Interviewer: The target is a death effector domain of human caspase-10, and the binder is a nanobody.

The target sequence is: SFREKLLIIDSNLGVQDVENLKFLCIGLVPNKKLEKSSSASDVFEHLLAEDLLSEEDPFFLAELLYIIRQKKLLQHLNC

The starting nanobody is: QVQLQESGGGLVQPGGSLRLSCAASGFTISDHWMYWVRQAPEKGLEWVSTITMFGGRTYYADSVKGRFTVSRDNAKNTLYLQMNSLKPEDAAQYYCAKIGESPDQLSFIYRGQGTQVTVSS

A model of the two together, with the target as the first chain:
């Protein structure tokens, strides 16, 4: 499932990757929610909630992964 | 070398409009996420707008949605911010920004000197 693919992506991201994702999402996800996020999965759930991420439209996340030098993880997205 | 130069700021009445420009050199603007951020006196840096590289998707702070439009002209390597229905709370120094290329240096490290927007009756 799509959620399983997101979990695989999360499992390949470290602490610095998560902080970089949170930085890139400043303003796009409410700051209070970002401050409480400790994993990439937390960030992904907020992206889903903000309609910035879906199985049919993964491009925002794909660009995030590209920016943080995790291009290999794009293989798990339909793009 | 990466350089950004903002222009187009000025004094405008509430409800007025301004168009900010950001001339970029040393990189291709469409290959990067580009940002508009602003800083009012005695306040921290506030995110205003983002335009992505693929597809050119645009995103806005809630405080400016429906009033501001970010765009770019790839032939001129220039980023724009069209600001309509300006309010006193929009008064700030406006910067365009590009983030660093290294993951351990993600910040608005590349920005110009800014352009001042003043809104007063």
């Amino acid at each position: 499932s799509f959620r399983e693919k997101l979990l695989i992506i999360d499992s390949n991201l470290g602490v610095q990757d998560v902080e970089n994702l949170k930085f890139l999402c400043i303003g796009l996800v409410p700051n209070k929610k970002l401050e409480k996020s400790s994993s990439a999965s937390d960030v992904f759930e907020h992206l889903l909630a903000e309609d910035l991420l879906s199985e049919e439209d993964p491009f925002f996340l794909a660009e995030l992964l590209y920016i943080i030098r995790q291009k290999k993880l794009l293989q798990h997205l339909n793009c | 070398q990466v350089q950004l130069q903002e222009s187009g700021g000025g004094l405008v009445q509430p409800g007025g409009s301004l168009r900010l420009s950001c001339a970029a050199s040393g990189f291709t603007i469409s290959d990067h996420w580009m940002y508009w951020v602003r800083q009012a006196p005695e306040k921290g840096l506030e995110w205003v707008s983002t335009i992505t590289m693929f597809g050119g998707r645009t995103y806005y702070a809630d405080s400016v949605k429906g009033r501001f439009t970010v765009s770019r002209d790839n032939a001129k390597n220039t980023l724009y911010l069209q600001m309509n229905s300006l309010k006193p709370e929009d008064a700030a120094q406006y910067y365009c920004a590009k983030i660093g290329e290294s993951p351990d240096q993600l910040s608005f490290i590349y920005r110009g000197q800014g352009t001042q927007v003043t809104v007063s009756s």

Where do they meet?

Designer: At a mostly helical site. Numbering sequentially along each chain, CDR3 lies by target Asn20, Phe23 and Leu24, while CDR1 and CDR2 gather around target Phe60 and Glu63. All structures and effects here come from computation, not experiment.

Interviewer: The first mutation is F108L, in CDR3, where Phe108 grazes target Phe23. What happens?

Designer: Predicted affinity is about the same, so the parent, our best design so far, stays. Leu108 makes no lasting contact, and binder Leu106 shifts from target Phe23 and Leu24 to Ile68. The ring seems dispensable.

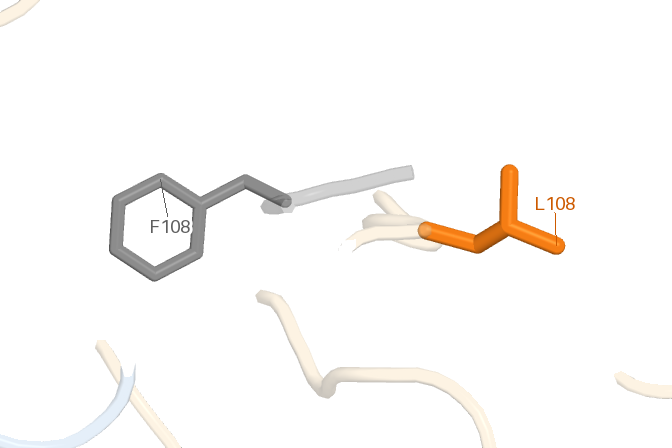
F108L, with the old binder overlaid on the new pose, the old side chain gray and the new orange; target residues, blue elsewhere, are too distant to appear. Dashes in these pictures mark polar contacts in a single prediction; the text follows the consensus of the predictions, so the two can differ.

Interviewer: In CDR2, Phe54 rests against target Glu63 and makes a backbone hydrogen bond to it. What about F54G?

Designer: It is predicted to be harmless, and the parent stays. Gly54 keeps the bond and binder Gly55 adds another to Glu63, perhaps offsetting the missing ring.

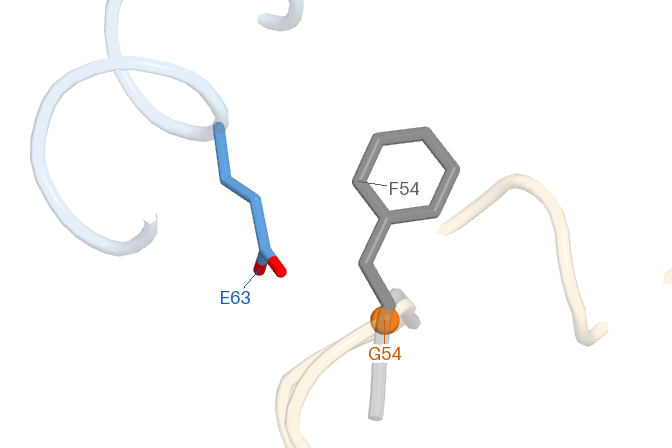
F54G beside target Glu63.

Interviewer: And R57M? Binder Arg57 forms a salt bridge with target Asp57.

Designer: Predicted affinity hardly moves, so arginine remains. Met57 lies against target Phe59, and this nonpolar contact, with adjustments elsewhere, may compensate for the charge pair.

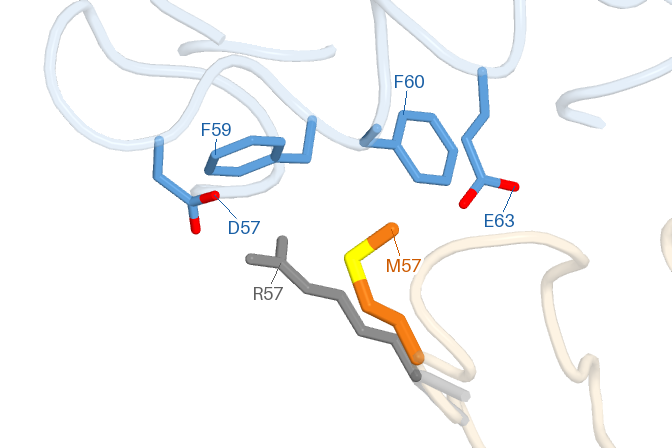
R57M with target Asp57, Phe59, Phe60 and Glu63.

Interviewer: Next come T52N, P103W and L106H together. Thr52 touches target Glu63, Pro103 meets target Arg69 and makes a backbone bond to Asn20, and Leu106 covers target Asn20, Phe23 and Leu24.

Designer: Predicted affinity is far lower, and the design is dropped. No reliable pose emerges, so contacts cannot explain it. Polar histidine may suit the hydrophobic patch poorly, or tryptophan may crowd the loop, but no mutation is isolated.

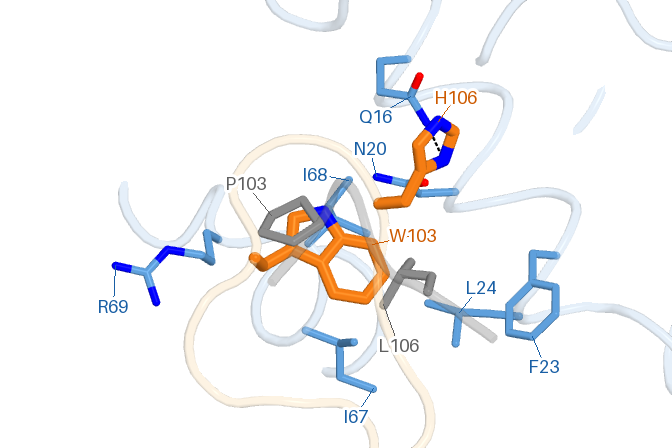
P103W and L106H near target Asn20, Phe23, Leu24 and Arg69.

Interviewer: What does E101Y do? Glu101, in CDR3, only brushes target Arg69.

Designer: It is predicted to be helpful, and this design becomes the parent. Tyr101 hydrogen-bonds to the backbone of target Ile67 and Ile68 and leans on Ile68 and Arg69, though binder Pro103 loses its bond. Tyrosine probably fits because it offers both a broad packing surface and a hydrogen-bond donor.

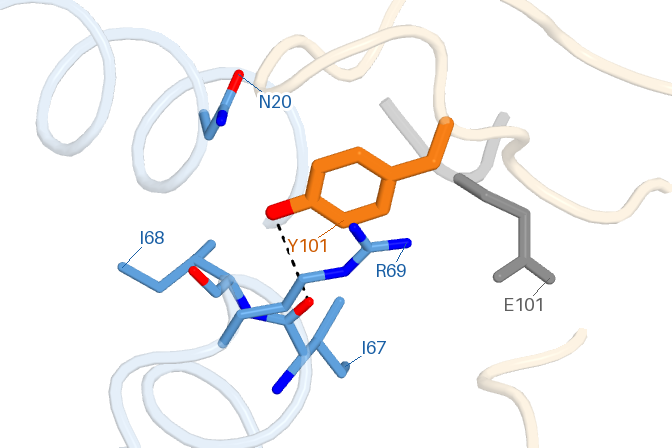
E101Y near target Ile67, Ile68 and Arg69, with the old binder overlaid on the new pose.

Interviewer: Then T52L, Y101D and L106S. Thr52 skims target Glu63, Tyr101 has those new contacts, and Leu106 covers target Asn20, Phe23 and Leu24, with a backbone bond to Asn20.

Designer: The set is predicted to be very harmful and is discarded. The binder cannot be placed with confidence. Swapping two large packing residues for small polar ones plausibly undermines CDR3, although T52L could contribute.

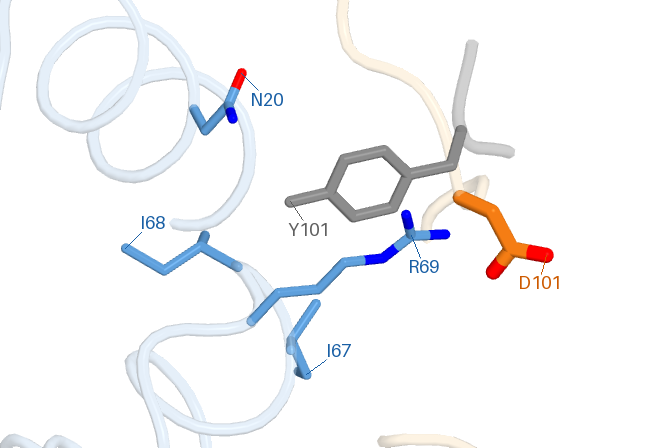
Y101D with target Asn20, Ile67, Ile68 and Arg69.

Interviewer: Gly55, in CDR2, has no stable contact in the parent. How does G55R fare?

Designer: Predicted affinity is much higher, making this the new parent. Arg55 lies against target Phe59 and makes a backbone bond to Glu63. Binder Asp104 also reaches target Gln16, while Tyr101 stops packing against target Ile68. Glycine makes that backbone bond in earlier designs without an overall gain, so the long side chain covering the aromatic ring is the likelier cause.

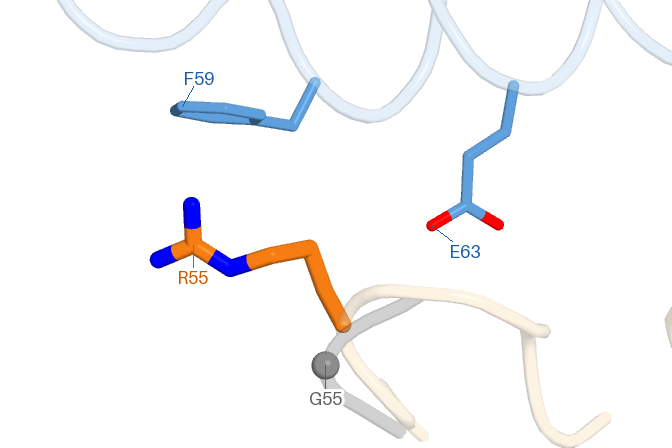
G55R with target Phe59 and Glu63.

Interviewer: And S102D, at a CDR3 serine with no regular partner on the target?

Designer: Predicted affinity is essentially unchanged, and serine stays. Aspartate finds no partner either, which probably explains it.

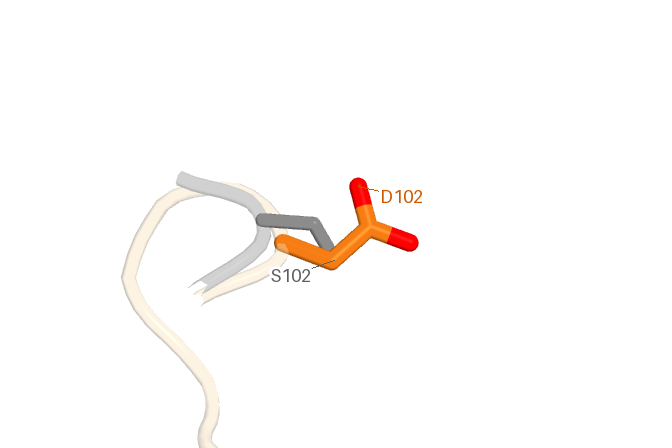
S102D, with no target residue near enough to show.

Interviewer: Now H32D, Q105K and F108L. His32, in CDR1, has no persistent contact, Gln105 grazes target Gln16 and Asn20, and Phe108 now sits against target Phe23.

Designer: Together they are predicted to be harmless, and the parent stands. Asp32 stays clear, Lys105 remains peripheral, and Leu108 only brushes Phe23. These positions appear tolerant, though extra packing by binder Trp33 and Ile99 could mask small losses.

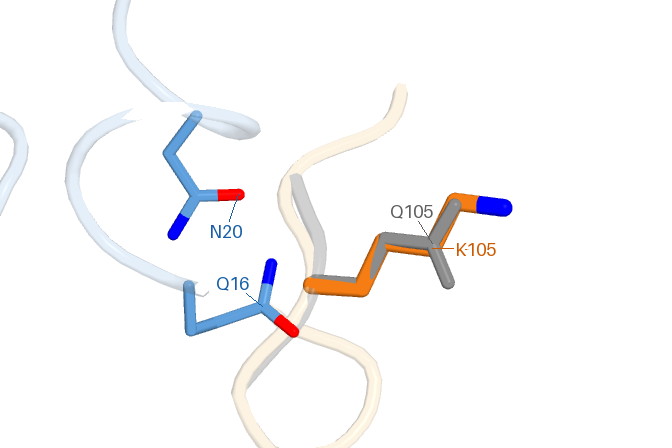
Q105K beside target Gln16 and Asn20.

Interviewer: What about R55N, D104L and Q105S? Arg55 holds target Phe59 and Glu63. Asp104 touches target Gln16 and makes a backbone bond to Asn20, and Gln105 skims both.

Designer: This design has far lower predicted affinity and is set aside. Asn55 keeps the Glu63 bond but loses Phe59, Leu104 bonds through the backbone to Gln16 instead of Asn20, and Ser105 remains marginal. Binder Tyr101 also loses its bond to target Ile67. That fits a role for covering Phe59, but the CDR3 mutations may share the blame.

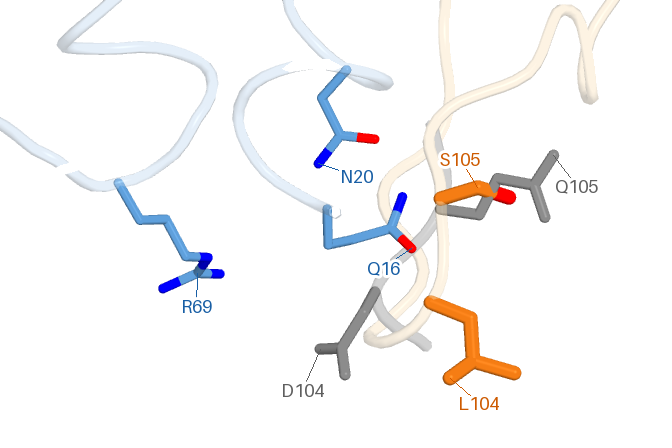
D104L and Q105S with target Gln16, Asn20 and Arg69.

Interviewer: Binder Arg57 still pairs with target Asp57. What follows from R57N?

Designer: Little changes in predicted affinity, so the parent is retained. Asn57 has no lasting contact, but binder Arg55 takes over the salt bridge, giving up its bond to target Glu63. The nearby arginine may be cushioning the loss.

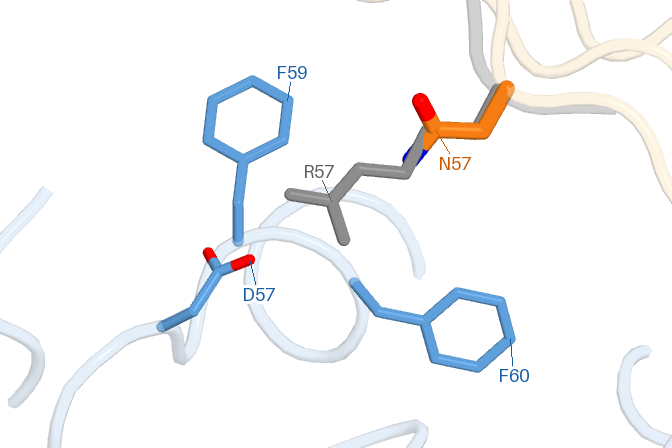
R57N with target Asp57, Phe59 and Phe60.

Interviewer: Consider H32D, F54G and P103G. His32 has no settled contact, Phe54 touches and bonds to target Glu63, and Pro103 grazes target Arg69.

Designer: The combination is predicted to be harmful and is not kept. None of the new residues holds the target, and binder Arg55 loses target Phe59 and Glu63. Two added glycines may loosen the loops. F54G alone appears harmless before Arg55 arrives, so either its context matters or the other mutations carry the cost.

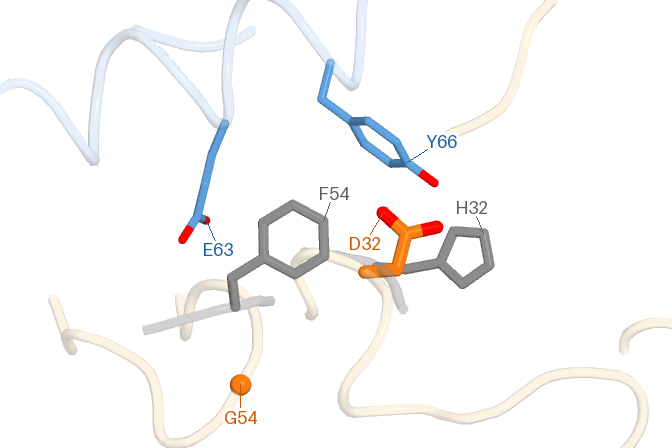
F54G and H32D with target Glu63 and Tyr66.

Interviewer: How about I99P, Q105K and F108L, all in CDR3? Ile99 and Phe108 rest on target Phe23, while Gln105 brushes target Gln16 and Asn20.

Designer: Predicted affinity is slightly higher, and all three enter the parent. Pro99 touches target Phe23 and Leu24, Leu108 keeps Phe23, and Lys105 stays peripheral. Binder Tyr35 gains a bond to the backbone of target Leu24 and contact with Ile26, while Asp104 leaves target Gln16. Proline may settle the loop against this patch, since the other two bring no gain alongside H32D, but no design tests it alone.

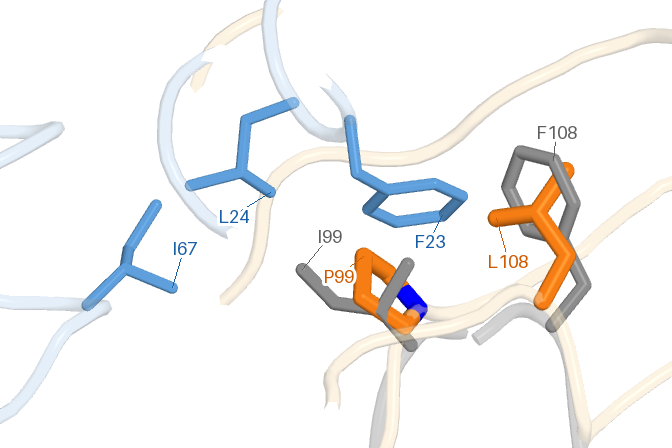
I99P and F108L with target Phe23, Leu24 and Ile67.

Interviewer: Ile109, in CDR3, has no consistent target contact. What does I109A do?

Designer: It is predicted to be harmless, and isoleucine stays. Alanine makes no contact either. Binder Tyr35 slips off target Ile26, suggesting that contact matters little.

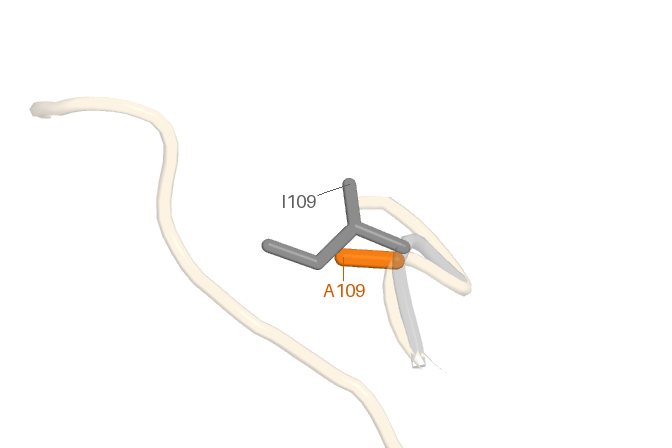
I109A, with no target residue within drawing range.

Interviewer: And S107V, where the CDR3 serine just reaches target Phe23?

Designer: Predicted affinity holds level, leaving the parent in place. Valine also only grazes Phe23, so it probably buries little extra nonpolar surface.

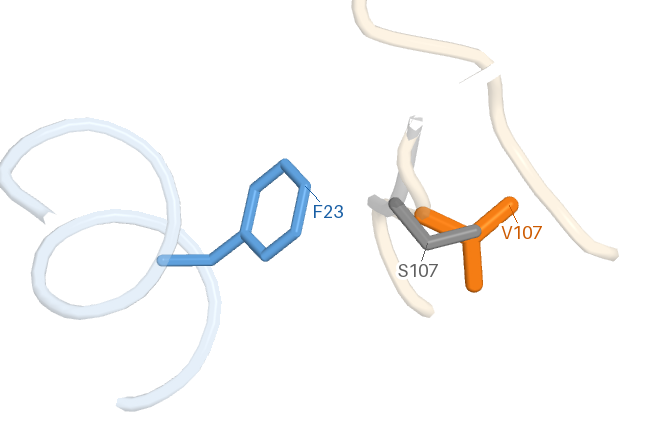
S107V beside target Phe23.

Interviewer: In CDR1, Trp33 contacts target Phe60, Glu63, Leu64 and Ile67, and hydrogen-bonds to Glu63. What about W33M?

Designer: With methionine, predicted affinity is lower, so tryptophan stays. Met33 loses Leu64 and the hydrogen bond, and CDR2 contacts rearrange, with Arg55 losing its bond to target Glu63. Methionine presumably cannot replace a broad ring that also donates a hydrogen bond.

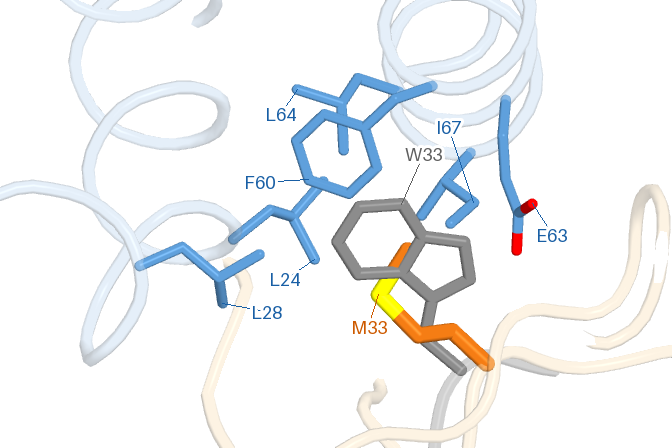
W33M among target Phe60, Glu63, Leu64 and Ile67.

Interviewer: Which design is best overall?

Designer: The one carrying G55R, I99P, E101Y, Q105K and F108L. Its predicted affinity is far higher than the starting nanobody's, and its interface is modelled with confidence.

Its sequence is: QVQLQESGGGLVQPGGSLRLSCAASGFTISDHWMYWVRQAPEKGLEWVSTITMFRGRTYYADSVKGRFTVSRDNAKNTLYLQMNSLKPEDAAQYYCAKPGYSPDKLSLIYRGQGTQVTVSS

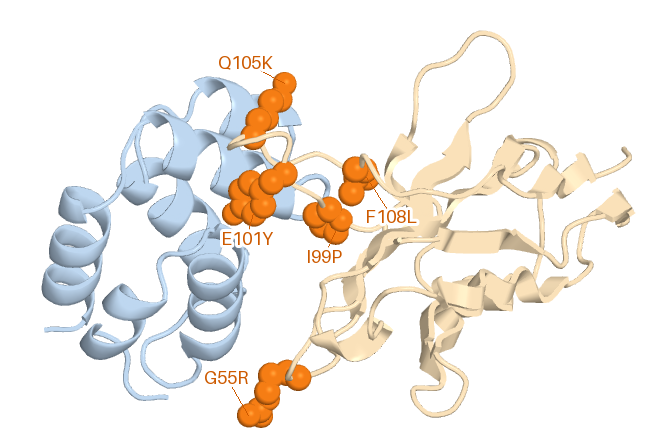
The final complex, with the target pale blue, the binder pale orange and side chains that differ from the start as orange spheres.

Interviewer: So what does this target want from a binder?

Designer: The predictions favor residues that combine packing with hydrogen bonding: tryptophan at binder position 33 over target Phe60, Glu63 and Leu64, arginine at 55 against target Phe59, and tyrosine at 101 beside target Ile67 and Arg69. They also favor a CDR2 backbone bonded to target Glu63, and nonpolar residues at 99, 106 and 108 around target Phe23 and Leu24. Binder Trp47 and Tyr59 cover target Leu28, though neither is varied.

Binder positions 57, 102, 107 and 109 tolerate the substitutions tried, without predicted gain. The predictions argue against methionine at 33 and, less certainly because the mutations come in groups, against small polar residues at 55 and 101, polar ones at 106, and glycines at both 54 and 103.